The starting design was a 93-residue minibinder against a RelE/ParE family toxin of a type II toxin-antitoxin system from Lactobacillales.

Target sequence: MTSNEEKNLTFLYPPAFDKEWKKCGLTQSDKEEMESLLSHFNQQENHIGRPYLGDTIQKTGGAIKLRFSPESSKKGKSGSYRIIYFIALENTYAFLDVYPKSAKESLTDRDKKEIKQFITDFKKITKKGAN

Starting binder sequence: DDEIKKVLPKIFKVLQDDRVLRKFMRIYKEGVEEGLSDEEVVRRVLEYVKRSGASDEVVEVFEIILNNKQKRKIFLPILRFFKRRRERREEEE

A model of the two together, with the target as the first chain:
Amino acid sequence: MTSNEEKNLTFLYPPAFDKEWKKCGLTQSDKEEMESLLSHFNQQENHIGRPYLGDTIQKTGGAIKLRFSPESSKKGKSGSYRIIYFIALENTYAFLDVYPKSAKESLTDRDKKEIKQFITDFKKITKKGAN
Amino acid sequence: DDEIKKVLPKIFKVLQDDRVLRKFMRIYKEGVEEGLSDEEVVRRVLEYVKRSGASDEVVEVFEIILNNKQKRKIFLPILRFFKRRRERREEEE
């Protein structure tokens, strides 16, 4: 890691995410590609509408769904993935889940409930205005 | 905020060890049932970590958490979420 002079993103990977990443056949090179996409988007001067890459998922307390198609998986146009993350702190992204498009249309209500509970607890504790 | 940002990656890394995760969750659950503060729970975890011969990096993470109330409060929800997600994945297999 270089000096703190750059406003680089910090990426947080829980064990469950890394296991799913591996199960999807995704590599470290693919993960670096994803990080690059998020970093480039974040560094652009697109500030309209609180810019982040992906779509907010309702009933999760702020989780975002990113559609990801790494170069390594374009061998038949069927290697598209969904990545679930949230913005934990300024410039800190925490990843929650990854799955291939073909395996799951969307998060289940149970998934959304678990994610909502976590994000809500996390935000209460960090108290954005009181820290 | 910057201190939390530096500690979060270390917390996530420590929780990747399944045996450590399960033991922390046990201590946490017992502590909540006994009415222990977050500080007391983290202190018990630190004692376990030291006794079990954990690496200096792991011990350092818990010492940092012990010395900061906000870090103690954020650690436990992270621990709970990772355990729940891990259990959920095992059920689906």
């Amino acid at each position: 890691m270089t000096s703190n002079e750059e406003k680089n993103l910090t990426f947080l990977y829980p064990p469950a995410f890394d296991k799913e990443w591996k199960k999807c056949g995704l590599t470290q090179s693919d993960k670096e590609e994803m990080e690059s996409l998020l970093s480039h988007f974040n560094q652009q001067e697109n500030h309209i509408g609180r810019p982040y890459l992906g779509d907010t998922i309702q009933k999760t307390g702020g989780a975002i769904k990113l559609r990801f198609s790494p170069e390594s998986s374009k061998k038949g146009k069927s290697g598209s993935y969904r990545i679930i993350y949230f913005i934990a702190l300024e410039n800190t992204y925490a990843f929650l889940d990854v799955y291939p498009k073909s395996a799951k249309e969307s998060l289940t209500d149970r998934d959304k409930k678990e994610i909502k509970q976590f994000i809500t607890d996390f935000k209460k504790i960090t108290k954005k205005g009181a820290n | 905020d910057d201190e939390i940002k530096k500690v979060l990656p270390k917390i996530f890394k420590v929780l990747q060890d399944d045996r450590v995760l399960r033991k922390f969750m046990r201590i946490y659950k017992e502590g909540v049932e006994e009415g222990l503060s977050d500080e007391e729970v983290v202190r018990r975890v630190l004692e376990y970590v030291k006794r079990s011969g954990a690496s200096d990096e792991v011990v350092e993470v818990f010492e940092i958490i012990l010395n900061n109330k906000q870090k103690r409060k954020i650690f436990l929800p992270i621990l709970r979420f990772f355990k729940r997600r891990r259990e959920r994945r095992e059920e689906e297999e």

The binder's first helix lay across target L12, P14 and P15. Its fifth helix set hydrophobic side chains against target L96, F118, F122 and I125, then extended a run of arginines toward target E20, D97, D111 and E114. All structures and outcomes here were computed, and none was measured in a laboratory. Each candidate carried binder mutations and was compared with the parent sequence, the best design up to that point.

## Candidate 1

The binder with R88K was predicted to bind less avidly than the parent sequence. Binder R88 had bridged target D111 and E114 while resting against target R110. Lysine keeps the charge but lacks the broad guanidinium group, which may be needed to engage both acids. The candidate could not be placed reliably on the target, so its new contacts were unknown.

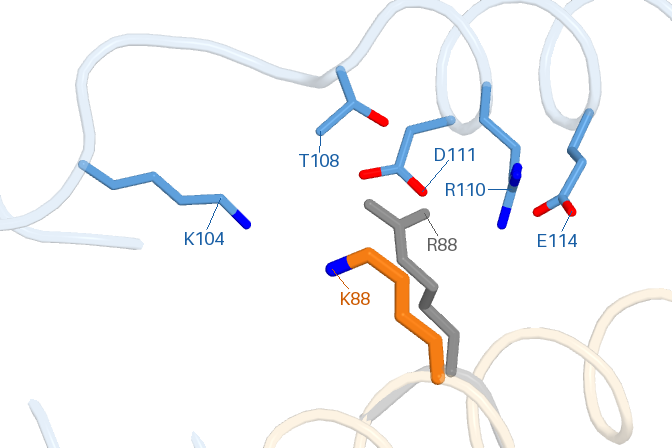
R88K near target R110, D111 and E114, with the old side chain in gray, the new one in orange and target residues in blue. Here and below, any dashes link polar atoms that lie close in one sampled model; a bond that most other predictions lack is treated as absent in the text.

## Candidate 2

With F81Y/E91L present, the binder's hold was expected to loosen. Binder F81 had touched target L96 and F118, and binder E91 had formed a salt bridge with target R110. The pair added a hydroxyl to a greasy contact and removed a charge. No dependable complex emerged, and the two effects could not be separated.

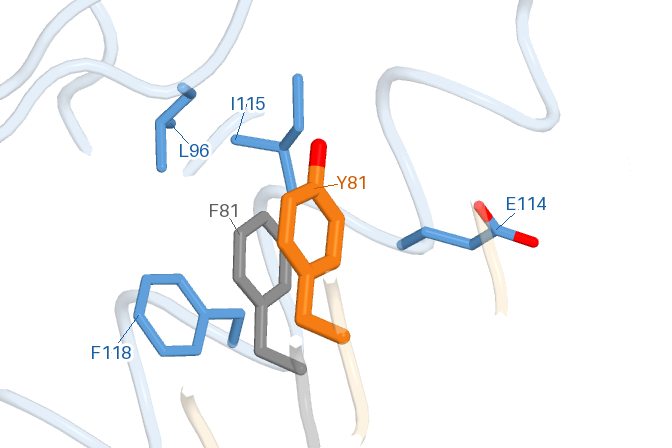
F81Y beside target L96, E114, I115 and F118.

## Candidate 3

F12I/K73R yielded a looser binder in the prediction. Binder F12 had covered target L12 and P14, and binder K73 had leaned on target I125. Losing the flat ring may have cost packing, but the placement was uncertain and neither mutation was isolated.

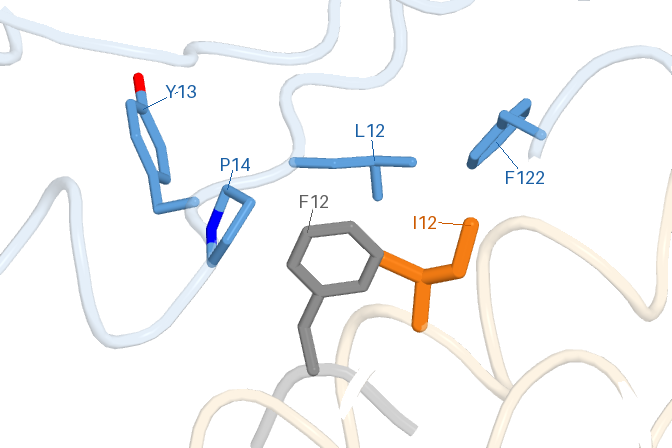
F12I beside target L12, Y13 and P14.

## Candidate 4

Computed binding strength for Q16W/I74Y was lower than for the parent sequence. Binder Q16 had touched target P15 and hydrogen-bonded to target D18, while binder I74 had met target F122 and I125. Either large ring could have crowded its site, although no trustworthy pose was available to show it.

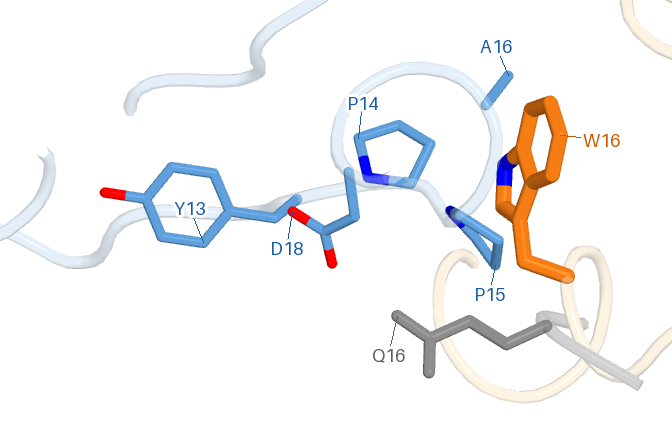
Q16W near target Y13, P15 and D18.

## Candidate 5

After Q16K/E91A, the binder showed a predicted loss in affinity. Lysine could in principle still pair with target D18, whereas alanine could not keep the salt bridge to target R110. That loss was a possible cause, but the binding mode was unresolved.

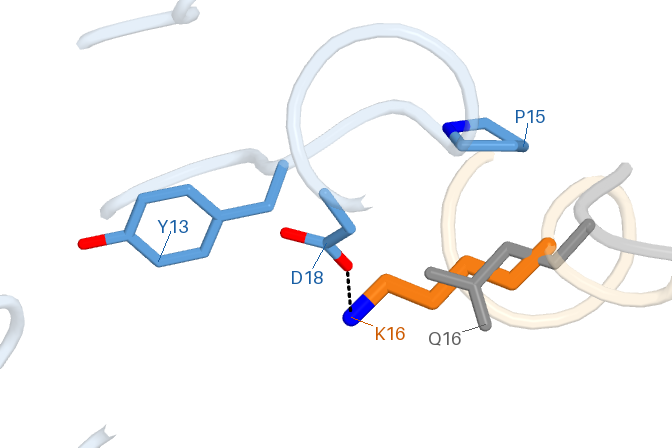
Q16K near target Y13, P15 and D18.

## Candidate 6

Modelling indicated that R85K/E91K weakened the interface. Binder R85 had paired with target D97, D111 and E114, a cluster that lysine might span less well. Binder K91 also put a positive charge where glutamate had attracted target R110. Without a reliable pose, both explanations remained tentative.

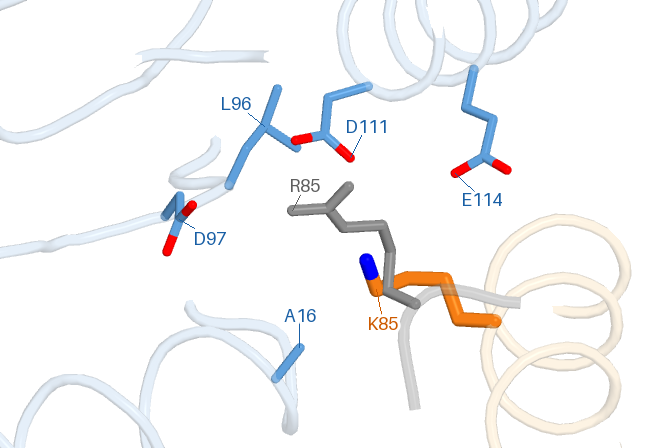
R85K near target D97, D111 and E114.

## Candidate 7

The Q16T/R89N binder was expected to bind less avidly than the parent sequence. Threonine might fall short of target D18, and neutral asparagine could not reproduce the salt bridges from binder R89 to target E20 and D97. Its position on the target was again uncertain.

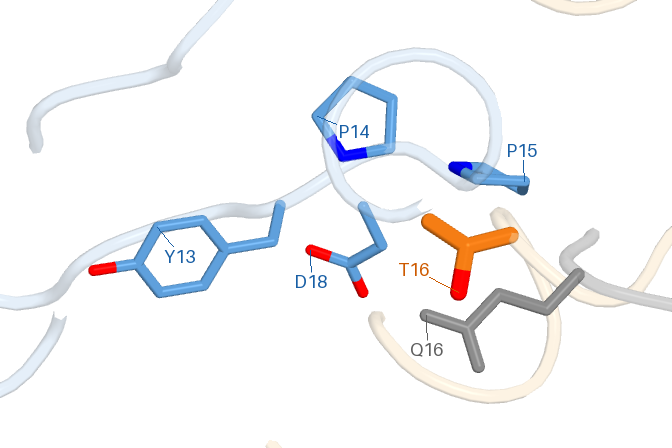
Q16T near target P15 and D18, with the variant laid onto the earlier design's pose.

## Candidate 8

With F82Q in place, the predicted hold on the target loosened. Binder F82 had rested on target P14 and P15, and proline rings pack well against aromatics. This parent sequence may have depended on that contact, since the candidate had no well-defined placement.

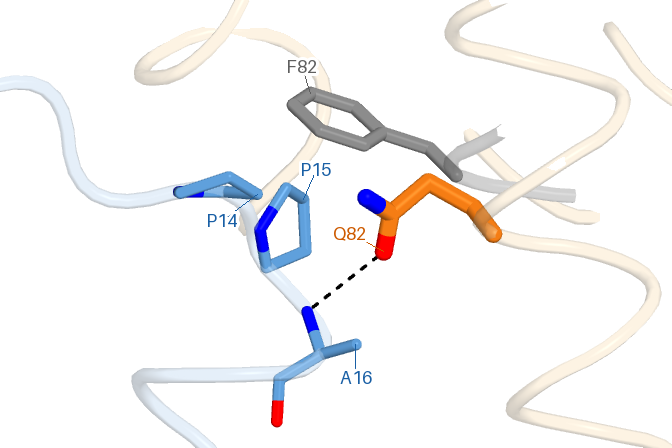
F82Q beside target P14, P15 and A16.

## Candidate 9

Q16R/R88A gave a looser binder in the calculation, with no convincing pose. Arginine at binder position 16 could plausibly still reach target D18. Alanine at position 88 could not bridge target D111 and E114, a loss consistent with the R88K result but not isolated here.

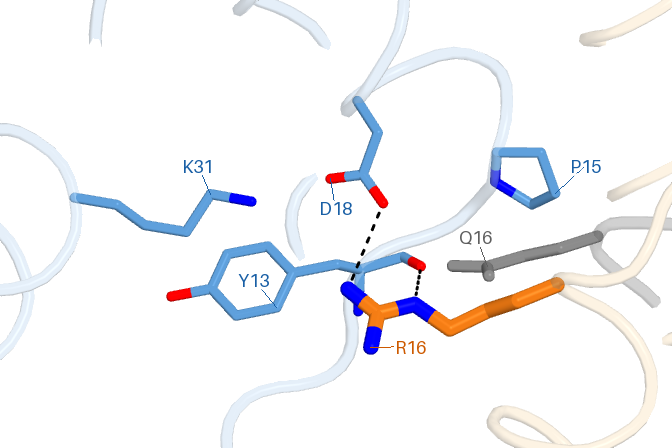
Q16R near target Y13, P15 and D18.

## Candidate 10

Predicted binding strength for F12Y was far higher than for the parent sequence. Binder Y12 kept the contacts with target L12 and P14 and added one with target Y13. The retained ring and added hydroxyl may have seated the first helix more precisely, although no new hydrogen bond was identified. F12Y was carried forward.

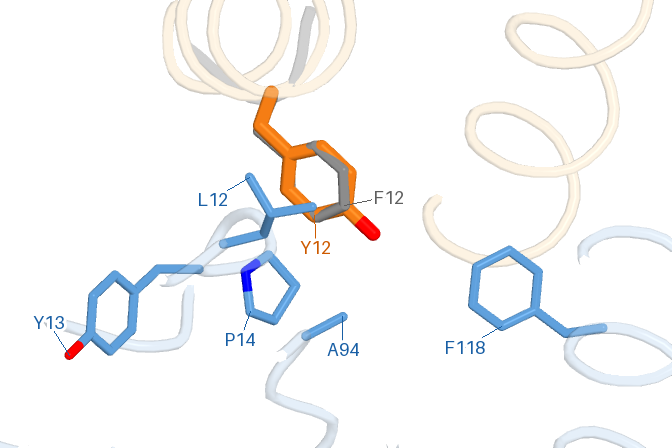
F12Y beside target L12, Y13 and P14.

## Candidate 11

After L8F/F82V, computed affinity fell far below that of the parent sequence. Binder L8 had fitted among target L12, L89 and F122, where phenylalanine may have been too bulky. Short, branched valine may also have covered target P14 and P15 poorly. No credible complex distinguished these possibilities.

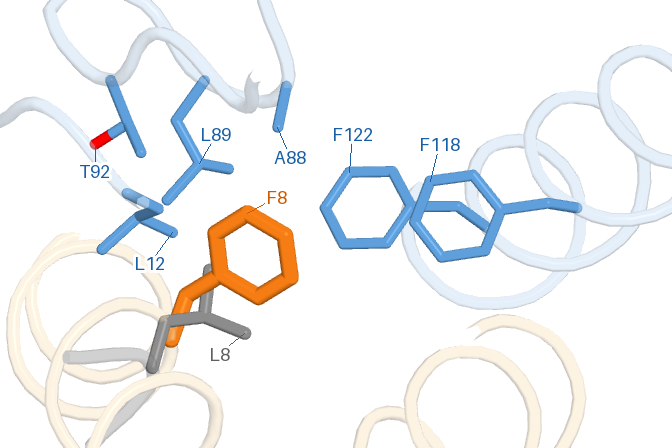
L8F among target L12, L89 and F122.

## Candidate 12

M25I/F82Q was predicted to strengthen the interface. Binder Q82 still lay against target P14 and P15, and its amide hydrogen-bonded to the backbone of target A16. Binder position 25, in the second helix, made no persistent target contact before or after. Elsewhere, binder L15 reached target P15, binder D18 paired with target K19, and binder P77 met target F118.

Because F82Q alone had been unfavorable in the starting design, any benefit from it probably depended on binder Y12, I25 or both. Both mutations joined the parent sequence.

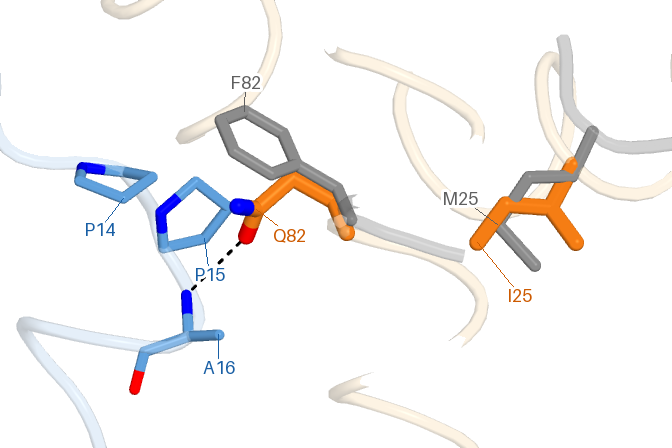
F82Q and M25I, shown with target P14, P15 and A16.

## Candidate 13

The binder with R80E/E91Q was predicted to bind less avidly than the parent sequence. Binder R80 had formed a salt bridge with target D121, whereas E80 made no lasting contact. Binder Q91 only grazed target R110, and binder P77 lost target I125. Removal of the two charge pairs probably explained the decline, though their shares were unknown.

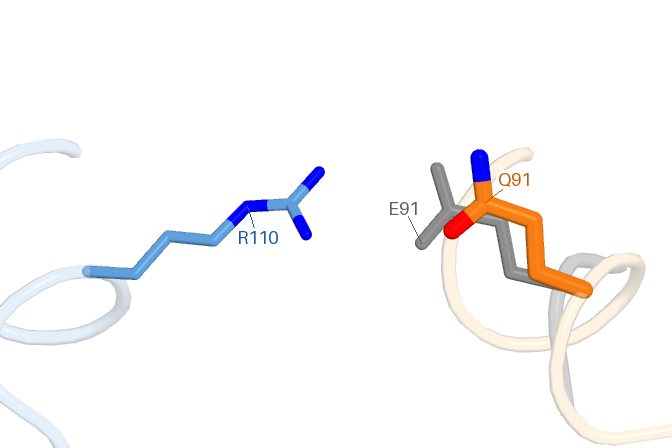
E91Q near target R110.

## Candidate 14

With I4V/R85V present, the modelled hold loosened greatly, leaving no reliable pose. Binder I4 had only brushed target L89 and T126, while binder R85 had touched target A16 and bridged target D97 and D111. Losing the arginine was the likelier cause, though it was not tested alone.

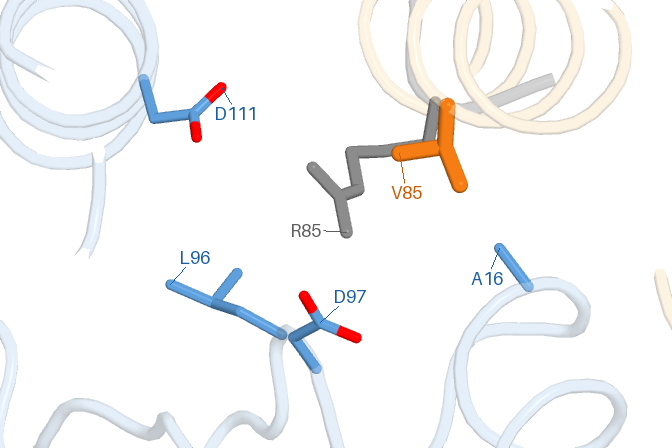
R85V near target A16, D97 and D111.

## Candidate 15

L21Q/I74L yielded a binder predicted to be roughly equivalent to the parent sequence. Binder L74 kept target F122 and I125 and added T126, but binder Q21 retained little of leucine's contact with target P15. Contacts from binder Y12, P77 and Q82 to target Y13, I125 and P14, respectively, disappeared, and binder E92 approached the like-charged target E20. Gains and losses may have offset each other, and the parent sequence was retained.

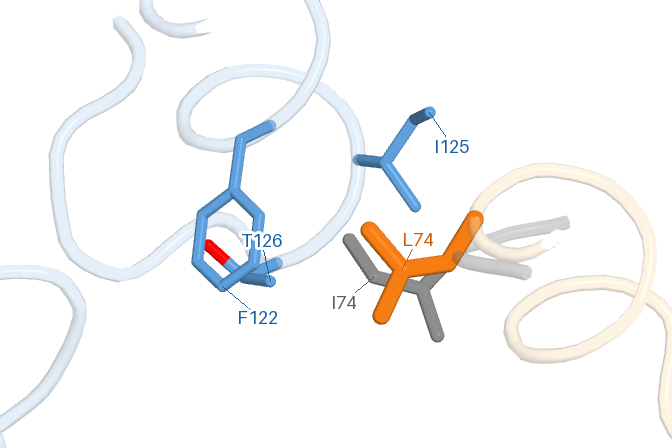
I74L beside target F122, I125 and T126.

## Candidate 16

Computed binding strength for Q16K/F81Y was about level with the parent sequence. Binder K16 kept a hydrogen bond to the backbone of target Y13 and formed a salt bridge with target D18, but lost target P15. Binder Y81 matched phenylalanine's contacts with target L96, E114, I115 and F118. Binder I4 and I78 gained target T126 and F122, respectively, while binder R85 exchanged target D111 for E20.

Neither mutation was kept. Their tolerance here suggested that candidates 2 and 5 had suffered from losing binder E91, although the parent sequence had since changed.

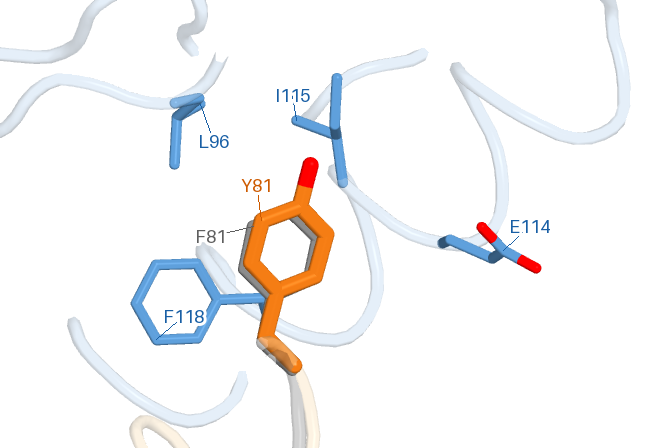
F81Y beside target L96, E114, I115 and F118.

## Candidate 17

After K73P/P77L, the binder showed a predicted gain in affinity. Binder P73 preserved the contact with target I125. Binder L77 kept target F118 and D121 and exchanged I125 for F122. Leucine may have filled this aromatic patch better, and replacing a proline within the helix may have steadied it, but neither mutation was tested alone. Both were carried forward.

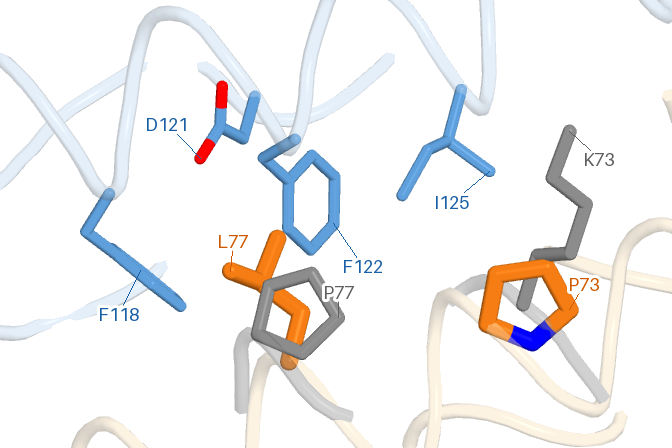
P77L and K73P beside target F118, D121, F122 and I125.

## Final design and target preferences

Candidate 17 was the best design overall. It carried F12Y/M25I/K73P/P77L/F82Q, had a confidently modelled interface and was predicted to bind far better than the starting design.

Final binder sequence: DDEIKKVLPKIYKVLQDDRVLRKFIRIYKEGVEEGLSDEEVVRRVLEYVKRSGASDEVVEVFEIILNNKQKRPIFLLILRFQKRRRERREEEE

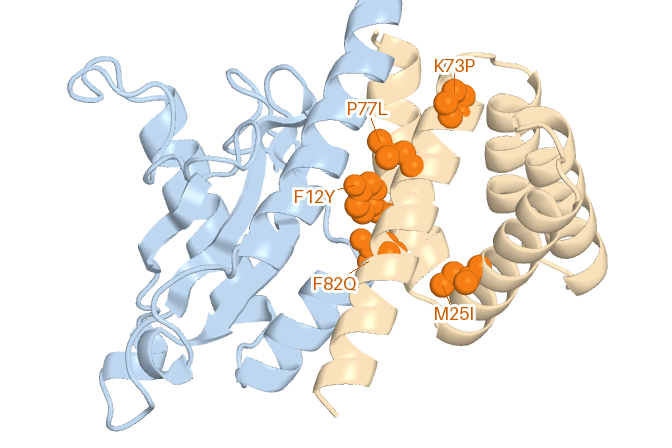
The final complex, with the target in pale blue, the binder in pale orange and side chains that differ from the start as orange spheres.

The predictions favored tyrosine at binder position 12 against target L12, Y13 and P14, the only gain traced to a single mutation. Nearby, they favored a hydrogen-bond donor at position 16 long enough to reach target D18. Glutamine at position 82 suited the backbone of target A16, but was favorable only alongside binder Y12 and I25.

The target's hydrophobic face, including L96, F118, F122 and I125, was best served by aliphatic side chains at binder positions 8, 74, 77 and 78 and an aromatic ring at 81, with proline accommodated at 73. The charged edge favored binder R85 and R88 against target D97, D111 and E114, binder R89 against target E20, and binder E91 against target R110.

The predictions disfavored replacing these charged residues, even with lysine in place of arginine at 88. They also argued against extra aromatic bulk at binder positions 8, 16 and 74 and isoleucine at 12, although that evidence came only from paired mutations.